# Designing a minibinder against Leptospira RimM

The binder covers a patch of the Leptospira ribosome maturation factor RimM made of largely hydrophobic strands, neighboring loops and a helical segment bearing a tryptophan. The binder itself is a helical protein of 82 residues. All structures and effects on binding described here are computed, not measured.

Target sequence: MTETRILTGHLGKPFGLKGFVRLVAEDSSVPELKFPIQATLEFPSREPVPVKILKSTIQSGKILLQLEGINSPEEASSLTGGKLYIDRSYFPKSKNEEYYLFELKGLKAVSEDGKELGWELVDILENPAHSILVFQTQDSEVLIPYVEKHVGKVLLKEGKIVLKNPEDWNEI

Starting binder: SEKFDEYLAMMKSGYLTAQEMLLAYMGILQPLFEPIRAQGVGPEEEHAKQQKAGMEMQPIFEELLEENRRLRAEREAAEDNQ

Here is the predicted structure of the unmutated complex.
């Protein structure tokens, strides 16, 4: 099942004196989007708060957001802990079957004939040549290079990813 | 470069699983990535150098992986005949 809104992270502490707020996220996809973005903050015991993201920057390894109407640390601190949801439509569509981390995490591995392996994609590791997919099996992790020789189609609607000769990577 | 030779020798042994082959390959790549960054080049130049190095190593890895698979299959066949 594909969500129309993407949980991109949660808001951390205010940064600086002008109302910037940190986005704590697993990847840096948000700073690369086109702004402004109409988004939503969700809190465990509050009504969802609509926010408008005016821009995003990276400073000292931290993802920072400027939100419309938030111009001081006090205002920014009121939003700490909010989970930031951005509609999928703001994310550029993939070309050549490149996918965002959030699209791939949770996919179930299947072989080319559709056999379910019981493996779940849990992480992606960087490599100078290509990504490496990390699958959780029953007892361990299996790493597979994300290249056409080893990985087939990503089936987002079905929540699946096709692997070619996957047992080659799970030897004793 | 001493680590490079050690990893490459392991990958040519025929005793590694595919997972161990991939881990050894990642070990070969780590020093190439780190020395480039330590040289103080800018982010865009560093990325280009890393990408080039990875592109050069990727087909070598696939050849080693395929050869390793052949060596393991030959060993298993010989063991089954004992």

Binder helix 2 lies against the target's Ile132, Leu143 and Trp169, while helix 3 runs from the target's Pro128 loop to its acidic Asp168 and Glu171. Each variant carries substitutions in the binder and is compared with the baseline, the best design so far.

## 1. Positions 18, 22, 26 and 61

This variant changes alanine 18 to methionine, leucine 22 to arginine, methionine 26 to glutamine and phenylalanine 61 to tyrosine. Ala18, Leu22 and Phe61 touch target Trp169, Leu22 also meets target Ile132, Leu143 and Pro145, and Met26 rests on Ile132.

Predicted binding is greatly reduced, and no reliable bound arrangement emerges. Placing arginine's charge in a hydrophobic cluster is a plausible cause, though its effect is not isolated.

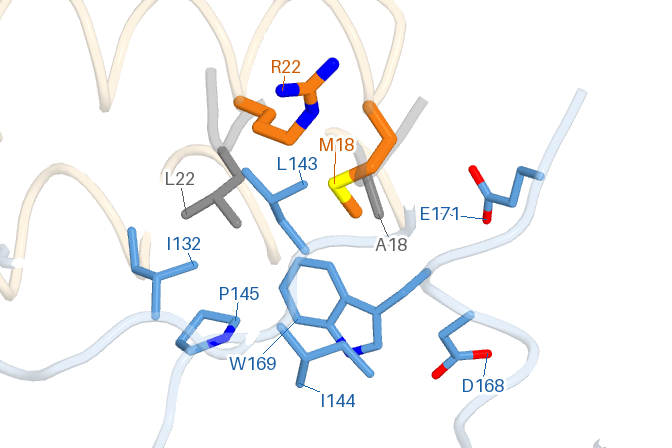
Leucine 22 to arginine and alanine 18 to methionine, overlaid on the earlier pose, with old side chains gray, new ones orange and target residues, including Ile132, Leu143 and Trp169, blue. Dashes in these pictures mark polar contacts in a single prediction; some don't hold up in repeat predictions, and the text doesn't count them.

## 2. Positions 47 and 58

Helix 3 receives two substitutions, histidine 47 to tyrosine and glutamine 58 to leucine. His47 has no consistent target contact, and Gln58 lies against target His130.

Predicted affinity increases, and this becomes the baseline. Tyr47 meets target Pro128, as does binder Gln51, while Leu58 meets target Val147 and binder Phe33 reaches target Asn127. An aromatic ring on proline and a leucine beside valine both bury nonpolar surface, so either substitution could contribute.

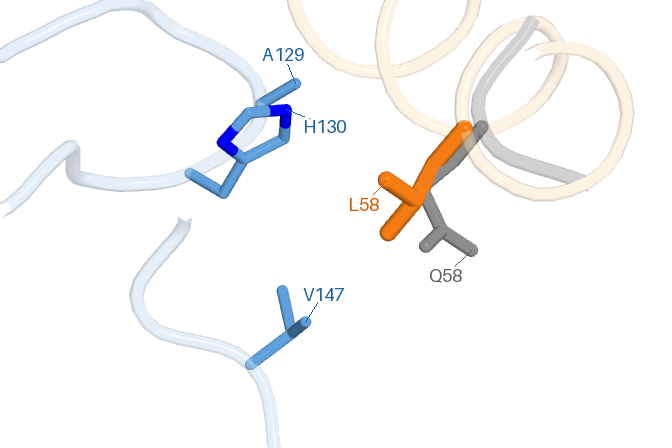
Glutamine 58 to leucine, with target Ala129, His130 and Val147.

## 3. Position 18

The only substitution is alanine 18 to serine, in helix 2. Ala18 touches target Trp169 and hydrogen-bonds through its backbone to target Glu171.

Predicted binding is essentially unchanged, so alanine stays. Serine adds hydrogen bonds to Glu171 and the backbone of target Asp168, but binder Arg72 loses its salt bridge to Glu171. The gains and the loss may cancel.

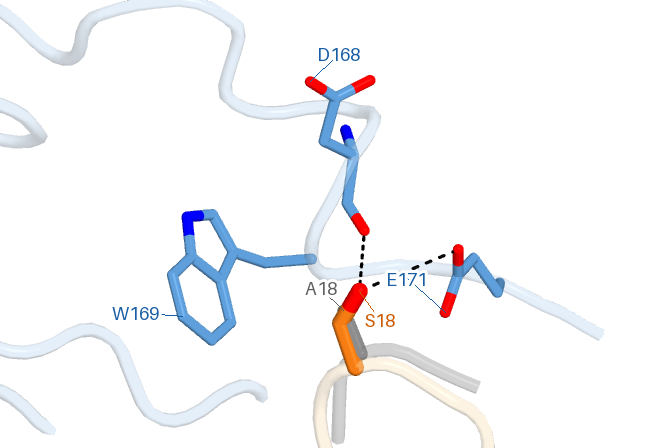
Alanine 18 to serine, with target Asp168, Trp169 and Glu171.

## 4. Positions 19 and 72

Here we change glutamine 19 to tyrosine and arginine 72 to lysine. Gln19 lies against target Val142 and Leu143 and hydrogen-bonds to the target backbone at Leu143 and Trp169. Arg72 pairs with target Glu171.

Predicted affinity decreases sharply, leaving the binder's placement uncertain. Lysine keeps the positive charge, so suspicion falls more on tyrosine, which cannot reproduce the hydrogen bonding of glutamine's amide.

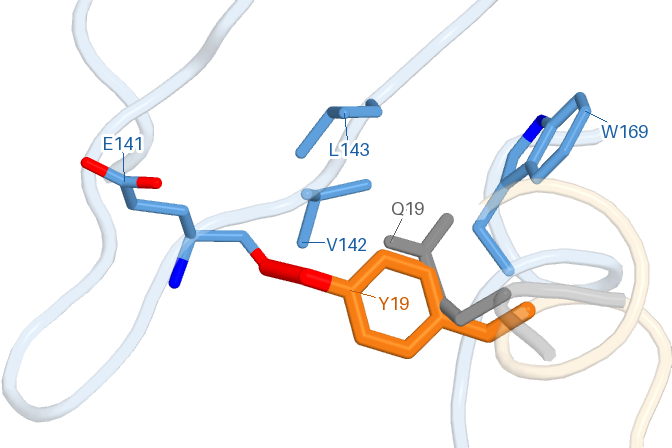
Glutamine 19 to tyrosine, with target Val142, Leu143 and Trp169.

## 5. Positions 18, 19, 58 and 69

The substitutions are alanine 18 to phenylalanine, glutamine 19 to glutamate, leucine 58 to threonine and arginine 69 to histidine. The original residues contact target Trp169, Leu143, Val147 and Asp168, respectively.

Predicted binding is much reduced, with no dependable model of the complex. Glutamate lacks glutamine's hydrogen-bond donor, which may matter, but so may bulk at 18 or loss of the Arg69 salt bridge.

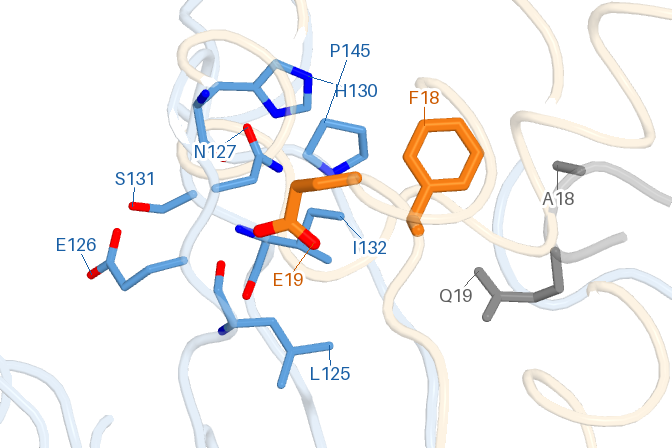
Glutamine 19 to glutamate and alanine 18 to phenylalanine, overlaid on the earlier pose, with target Leu125, His130, Ile132 and Pro145.

## 6. Positions 23, 25, 47 and 58

This variant changes leucine 23 to lysine, tyrosine 25 to histidine, tyrosine 47 to arginine and leucine 58 to glutamine. Leu23 grazes target Leu143, Tyr25 hydrogen-bonds to target His130, and Tyr47 and Leu58 cover target Pro128 and Val147.

A large decrease in predicted affinity follows, and the new contacts cannot be assigned. Trading several nonpolar contacts for charged or polar groups probably adds up.

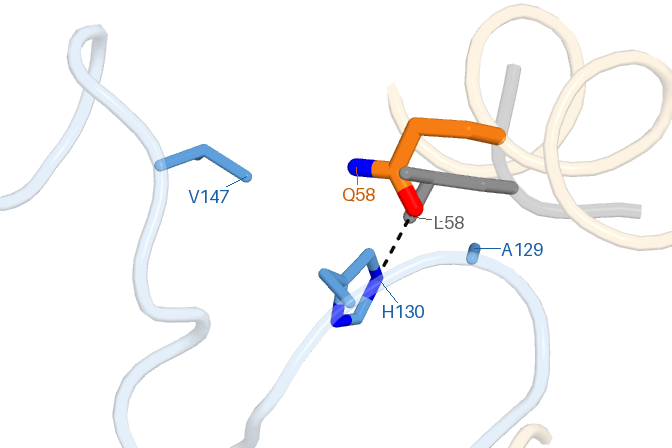
Leucine 58 to glutamine, with target Ala129, His130 and Val147.

## 7. Position 19

A single substitution, glutamine 19 to methionine, replaces the amide that bridges the target backbone at Leu143 and Trp169.

Predicted binding is greatly reduced, and the binder finds no convincing position. Methionine is similar in size but cannot make the same hydrogen bonds. Since nothing else changes, this strongly suggests that those bonds anchor the interface.

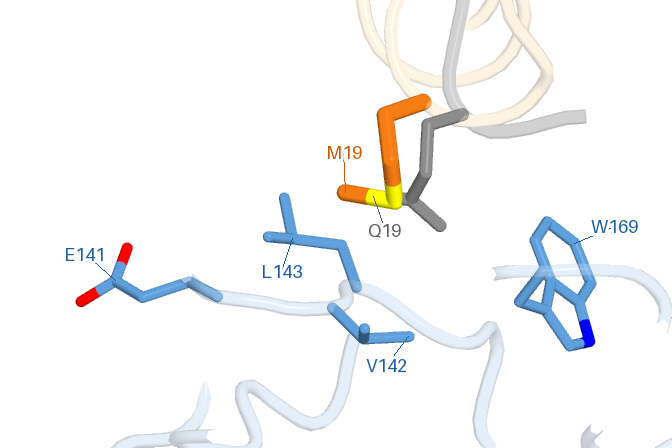
Glutamine 19 to methionine, with target Val142, Leu143 and Trp169.

## 8. Position 51

In helix 3 we change glutamine 51 to phenylalanine. Gln51 rests against target Pro128.

Predicted affinity decreases, and glutamine is kept. Phe51 still touches Pro128, so the contacts alone do not explain the loss.

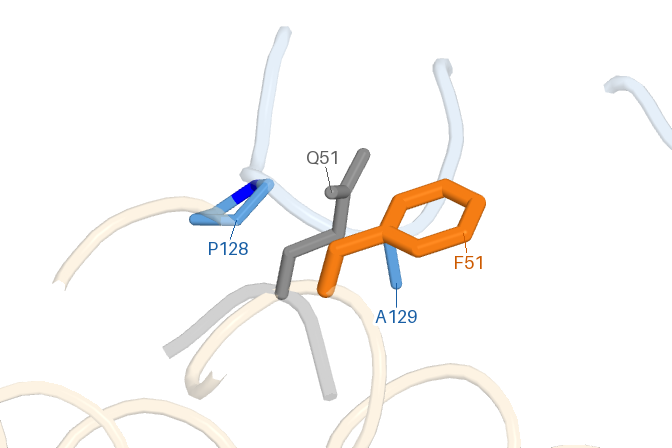
Glutamine 51 to phenylalanine, with target Pro128 and Ala129.

## 9. Positions 17, 18, 25 and 55

The substitutions are threonine 17 to tyrosine, alanine 18 to tyrosine, tyrosine 25 to tryptophan and methionine 55 to tyrosine. Thr17, in a loop, touches target Glu171, and the others contact target Trp169, His130 and Ala129, in that order.

Predicted binding is severely reduced, without a trustworthy bound structure. Every replacement is larger than the original, so crowding is a reasonable guess.

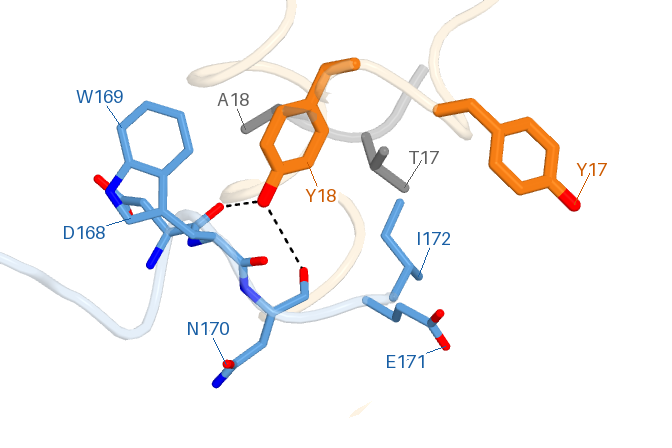
Alanine 18 to tyrosine and threonine 17 to tyrosine, with target Asp168, Trp169 and Glu171.

## 10. Positions 26 and 72

This variant pairs methionine 26 to glutamine with arginine 72 to tyrosine. Met26 covers target Ile132, and Arg72 forms a salt bridge with target Glu171.

Predicted affinity decreases steeply, and the binding geometry is unresolved. A polar amide probably suits isoleucine poorly, and tyrosine cannot form a salt bridge. Either could be responsible.

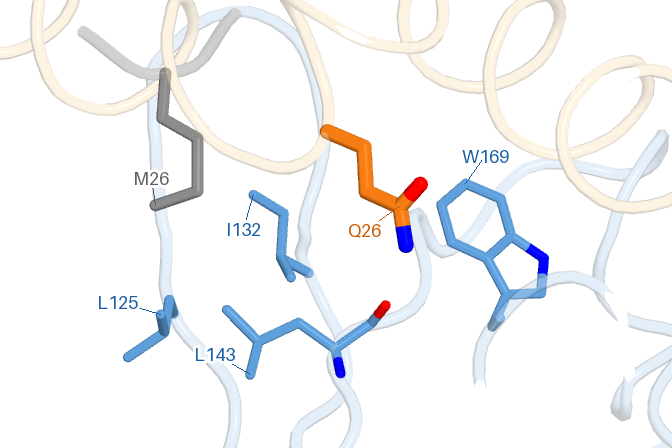
Methionine 26 to glutamine, overlaid on the earlier pose, with target Leu125, Ile132 and Leu143.

## 11. Positions 18, 25, 60 and 69

We change alanine 18 to asparagine, tyrosine 25 to glutamate, isoleucine 60 to lysine and arginine 69 to alanine. Ala18, Tyr25 and Arg69 contact target Trp169, His130 and Asp168, respectively, while Ile60 has no regular partner on the target.

Predicted binding is strongly reduced, and no clear complex forms in the model. Losing the Tyr25 hydrogen bond or the Arg69 salt bridge may contribute, but the effects cannot be separated.

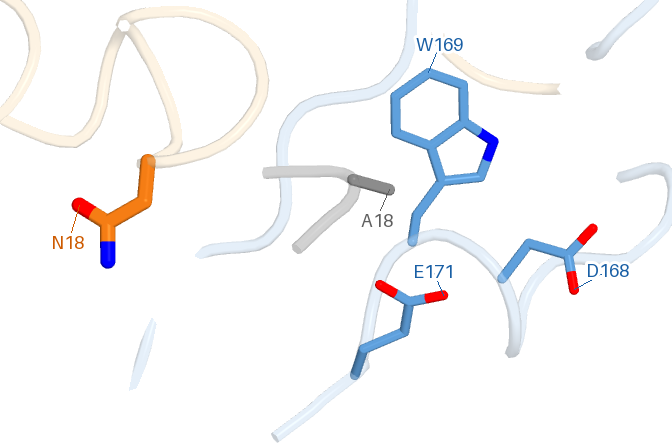
Alanine 18 to asparagine, overlaid on the earlier pose, with target Asp168, Trp169 and Glu171.

## 12. Positions 23, 58, 61 and 65

The substitutions are leucine 23 to phenylalanine, leucine 58 to phenylalanine, phenylalanine 61 to alanine and leucine 65 to arginine. Leu23 brushes target Leu143, Leu58 meets target Val147, and Phe61 and Leu65 both press on target Trp169.

The result is a large decrease in predicted affinity, with no reliable placement. Removing a ring and adding a charge likely dismantles the hydrophobic surroundings of the tryptophan.

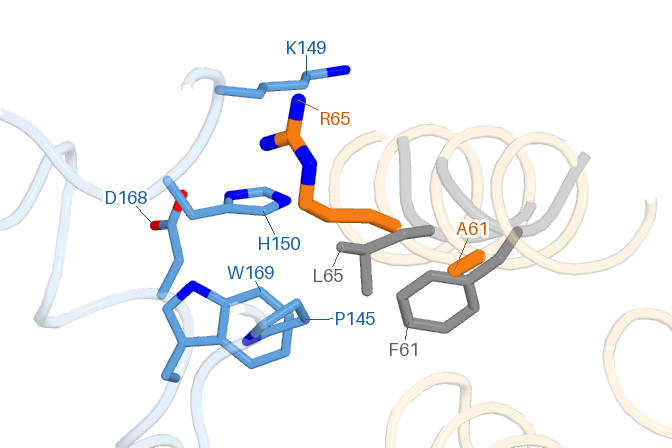
Leucine 65 to arginine and phenylalanine 61 to alanine, overlaid on the earlier pose, with target Pro145, His150 and Trp169.

## 13. Positions 18, 33, 35 and 80

This variant changes alanine 18 to asparagine, phenylalanine 33 to tyrosine, proline 35 to alanine and aspartate 80 to alanine. Ala18 contacts target Trp169 and Glu171, and Phe33 lies on target Asn127 and Pro128. The other two make no lasting target contact.

Predicted binding is improved, and all four substitutions enter the baseline. Asn18 adds hydrogen bonds to Glu171 and the backbone of target Asp168, this time with the Arg72 salt bridge intact. Tyr33 keeps the ring contacts and adds a hydrogen bond to Asn127. These bonds plausibly help, as may removing a proline from helix 2. Asn18 also appears in variant 11, suggesting that the loss there involves its companion substitutions.

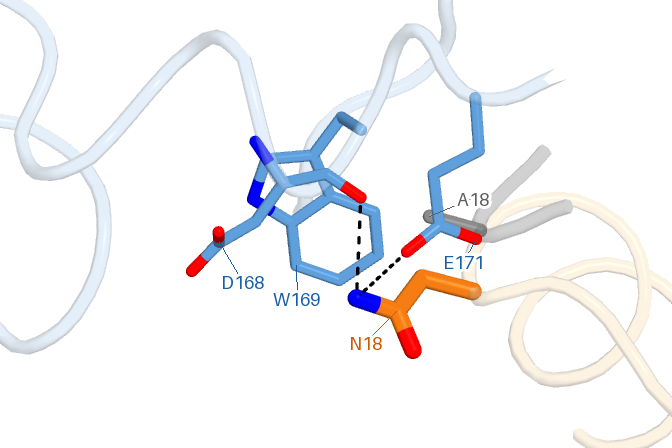
Alanine 18 to asparagine, with target Asp168, Trp169 and Glu171.

## 14. Positions 22, 29, 54 and 65

We change leucine 22 to phenylalanine, leucine 29 to histidine, glycine 54 to isoleucine and leucine 65 to phenylalanine. Leu22 and Leu65 both touch target Trp169, while Leu29 and Gly54 only skim target Asn127 and Ala129, respectively.

Predicted affinity decreases greatly, and the bound orientation is uncertain. The cluster around Trp169 may lack room for larger side chains, even hydrophobic ones, although the other substitutions could also interfere.

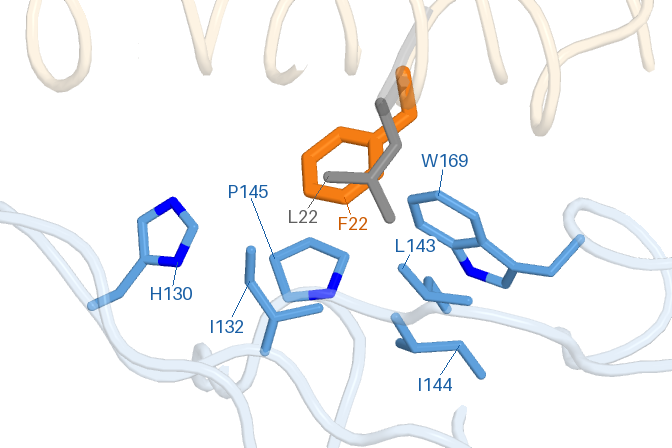
Leucine 22 to phenylalanine, with target Ile132, Leu143, Pro145 and Trp169.

## 15. Positions 18, 37, 50 and 58

The substitutions are asparagine 18 to glycine, arginine 37 to lysine, glutamine 50 to phenylalanine and leucine 58 to arginine. Asn18 bonds to target Asp168 and Glu171, Gln50 touches target Pro128, and Leu58 meets target His130 and Val147. Arg37 has no stable target contact.

Predicted binding is heavily reduced, leaving no dependable contacts to inspect. Glycine removes side-chain hydrogen bonds and may loosen the helix, while arginine probably fits poorly beside valine.

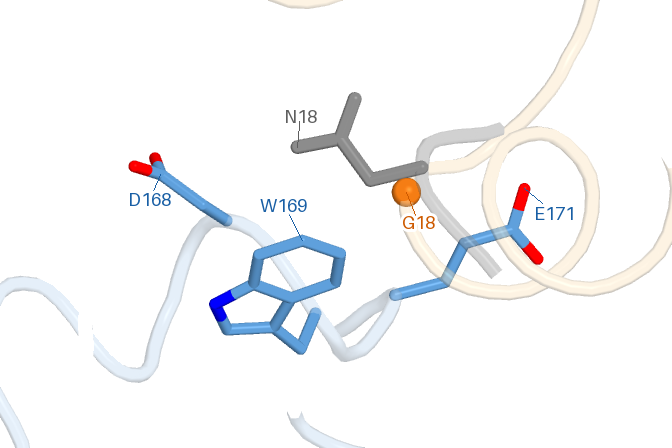
Asparagine 18 to glycine, with target Asp168, Trp169 and Glu171.

## 16. Position 31

The substitution is proline 31 to glutamate, at a helix 2 position with no consistent target contact.

Predicted affinity increases, and the substitution is kept. Glu31 makes no steady contact either, but binder Gln51 gains a hydrogen bond to the backbone of target Pro128. The effect appears indirect: proline disrupts helical hydrogen bonding, so replacing it may let the helices settle better against the target.

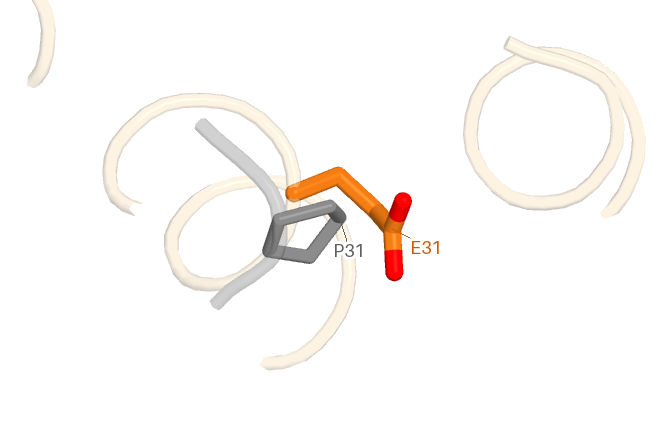
Proline 31 to glutamate, with no target residue near enough to be drawn.

## What this target wants from a binder

Variant 16 is the best design, with predicted binding greatly improved over the start and a confidently modelled interface. It carries Asn18, Glu31, Tyr33, Ala35, Tyr47, Leu58 and Ala80.

Final binder: SEKFDEYLAMMKSGYLTNQEMLLAYMGILQELYEAIRAQGVGPEEEYAKQQKAGMEMLPIFEELLEENRRLRAEREAAEANQ

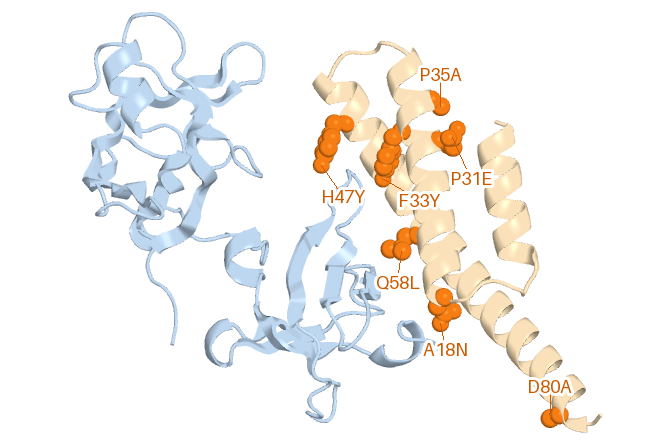
The final complex, with the target pale blue, the binder pale orange and side chains that differ from the start as orange spheres.

The predictions most clearly favor glutamine at binder position 19, where its amide bonds to the target backbone. Around it they favor a hydrophobic cluster: Leu22, Phe61 and Leu65 against target Trp169, Met26 against target Ile132 and Leu143, and Leu58 against target Val147.

At the target loop from Asn127 to His130, the favored design places tyrosines at 25, 33 and 47, glutamines at 50 and 51, and methionine at 55. Elsewhere, binder Asn18 and Arg72 offer hydrogen bonds and positive charge to target Glu171, and binder Glu62 bonds to target His150. Away from the interface, glutamate is favored over proline at 31.

The predictions argue directly against methionine at 19 and phenylalanine at 51. They also disfavor charge or extra bulk in the hydrophobic cluster and large side chains at 18, though that evidence comes only from combined substitutions.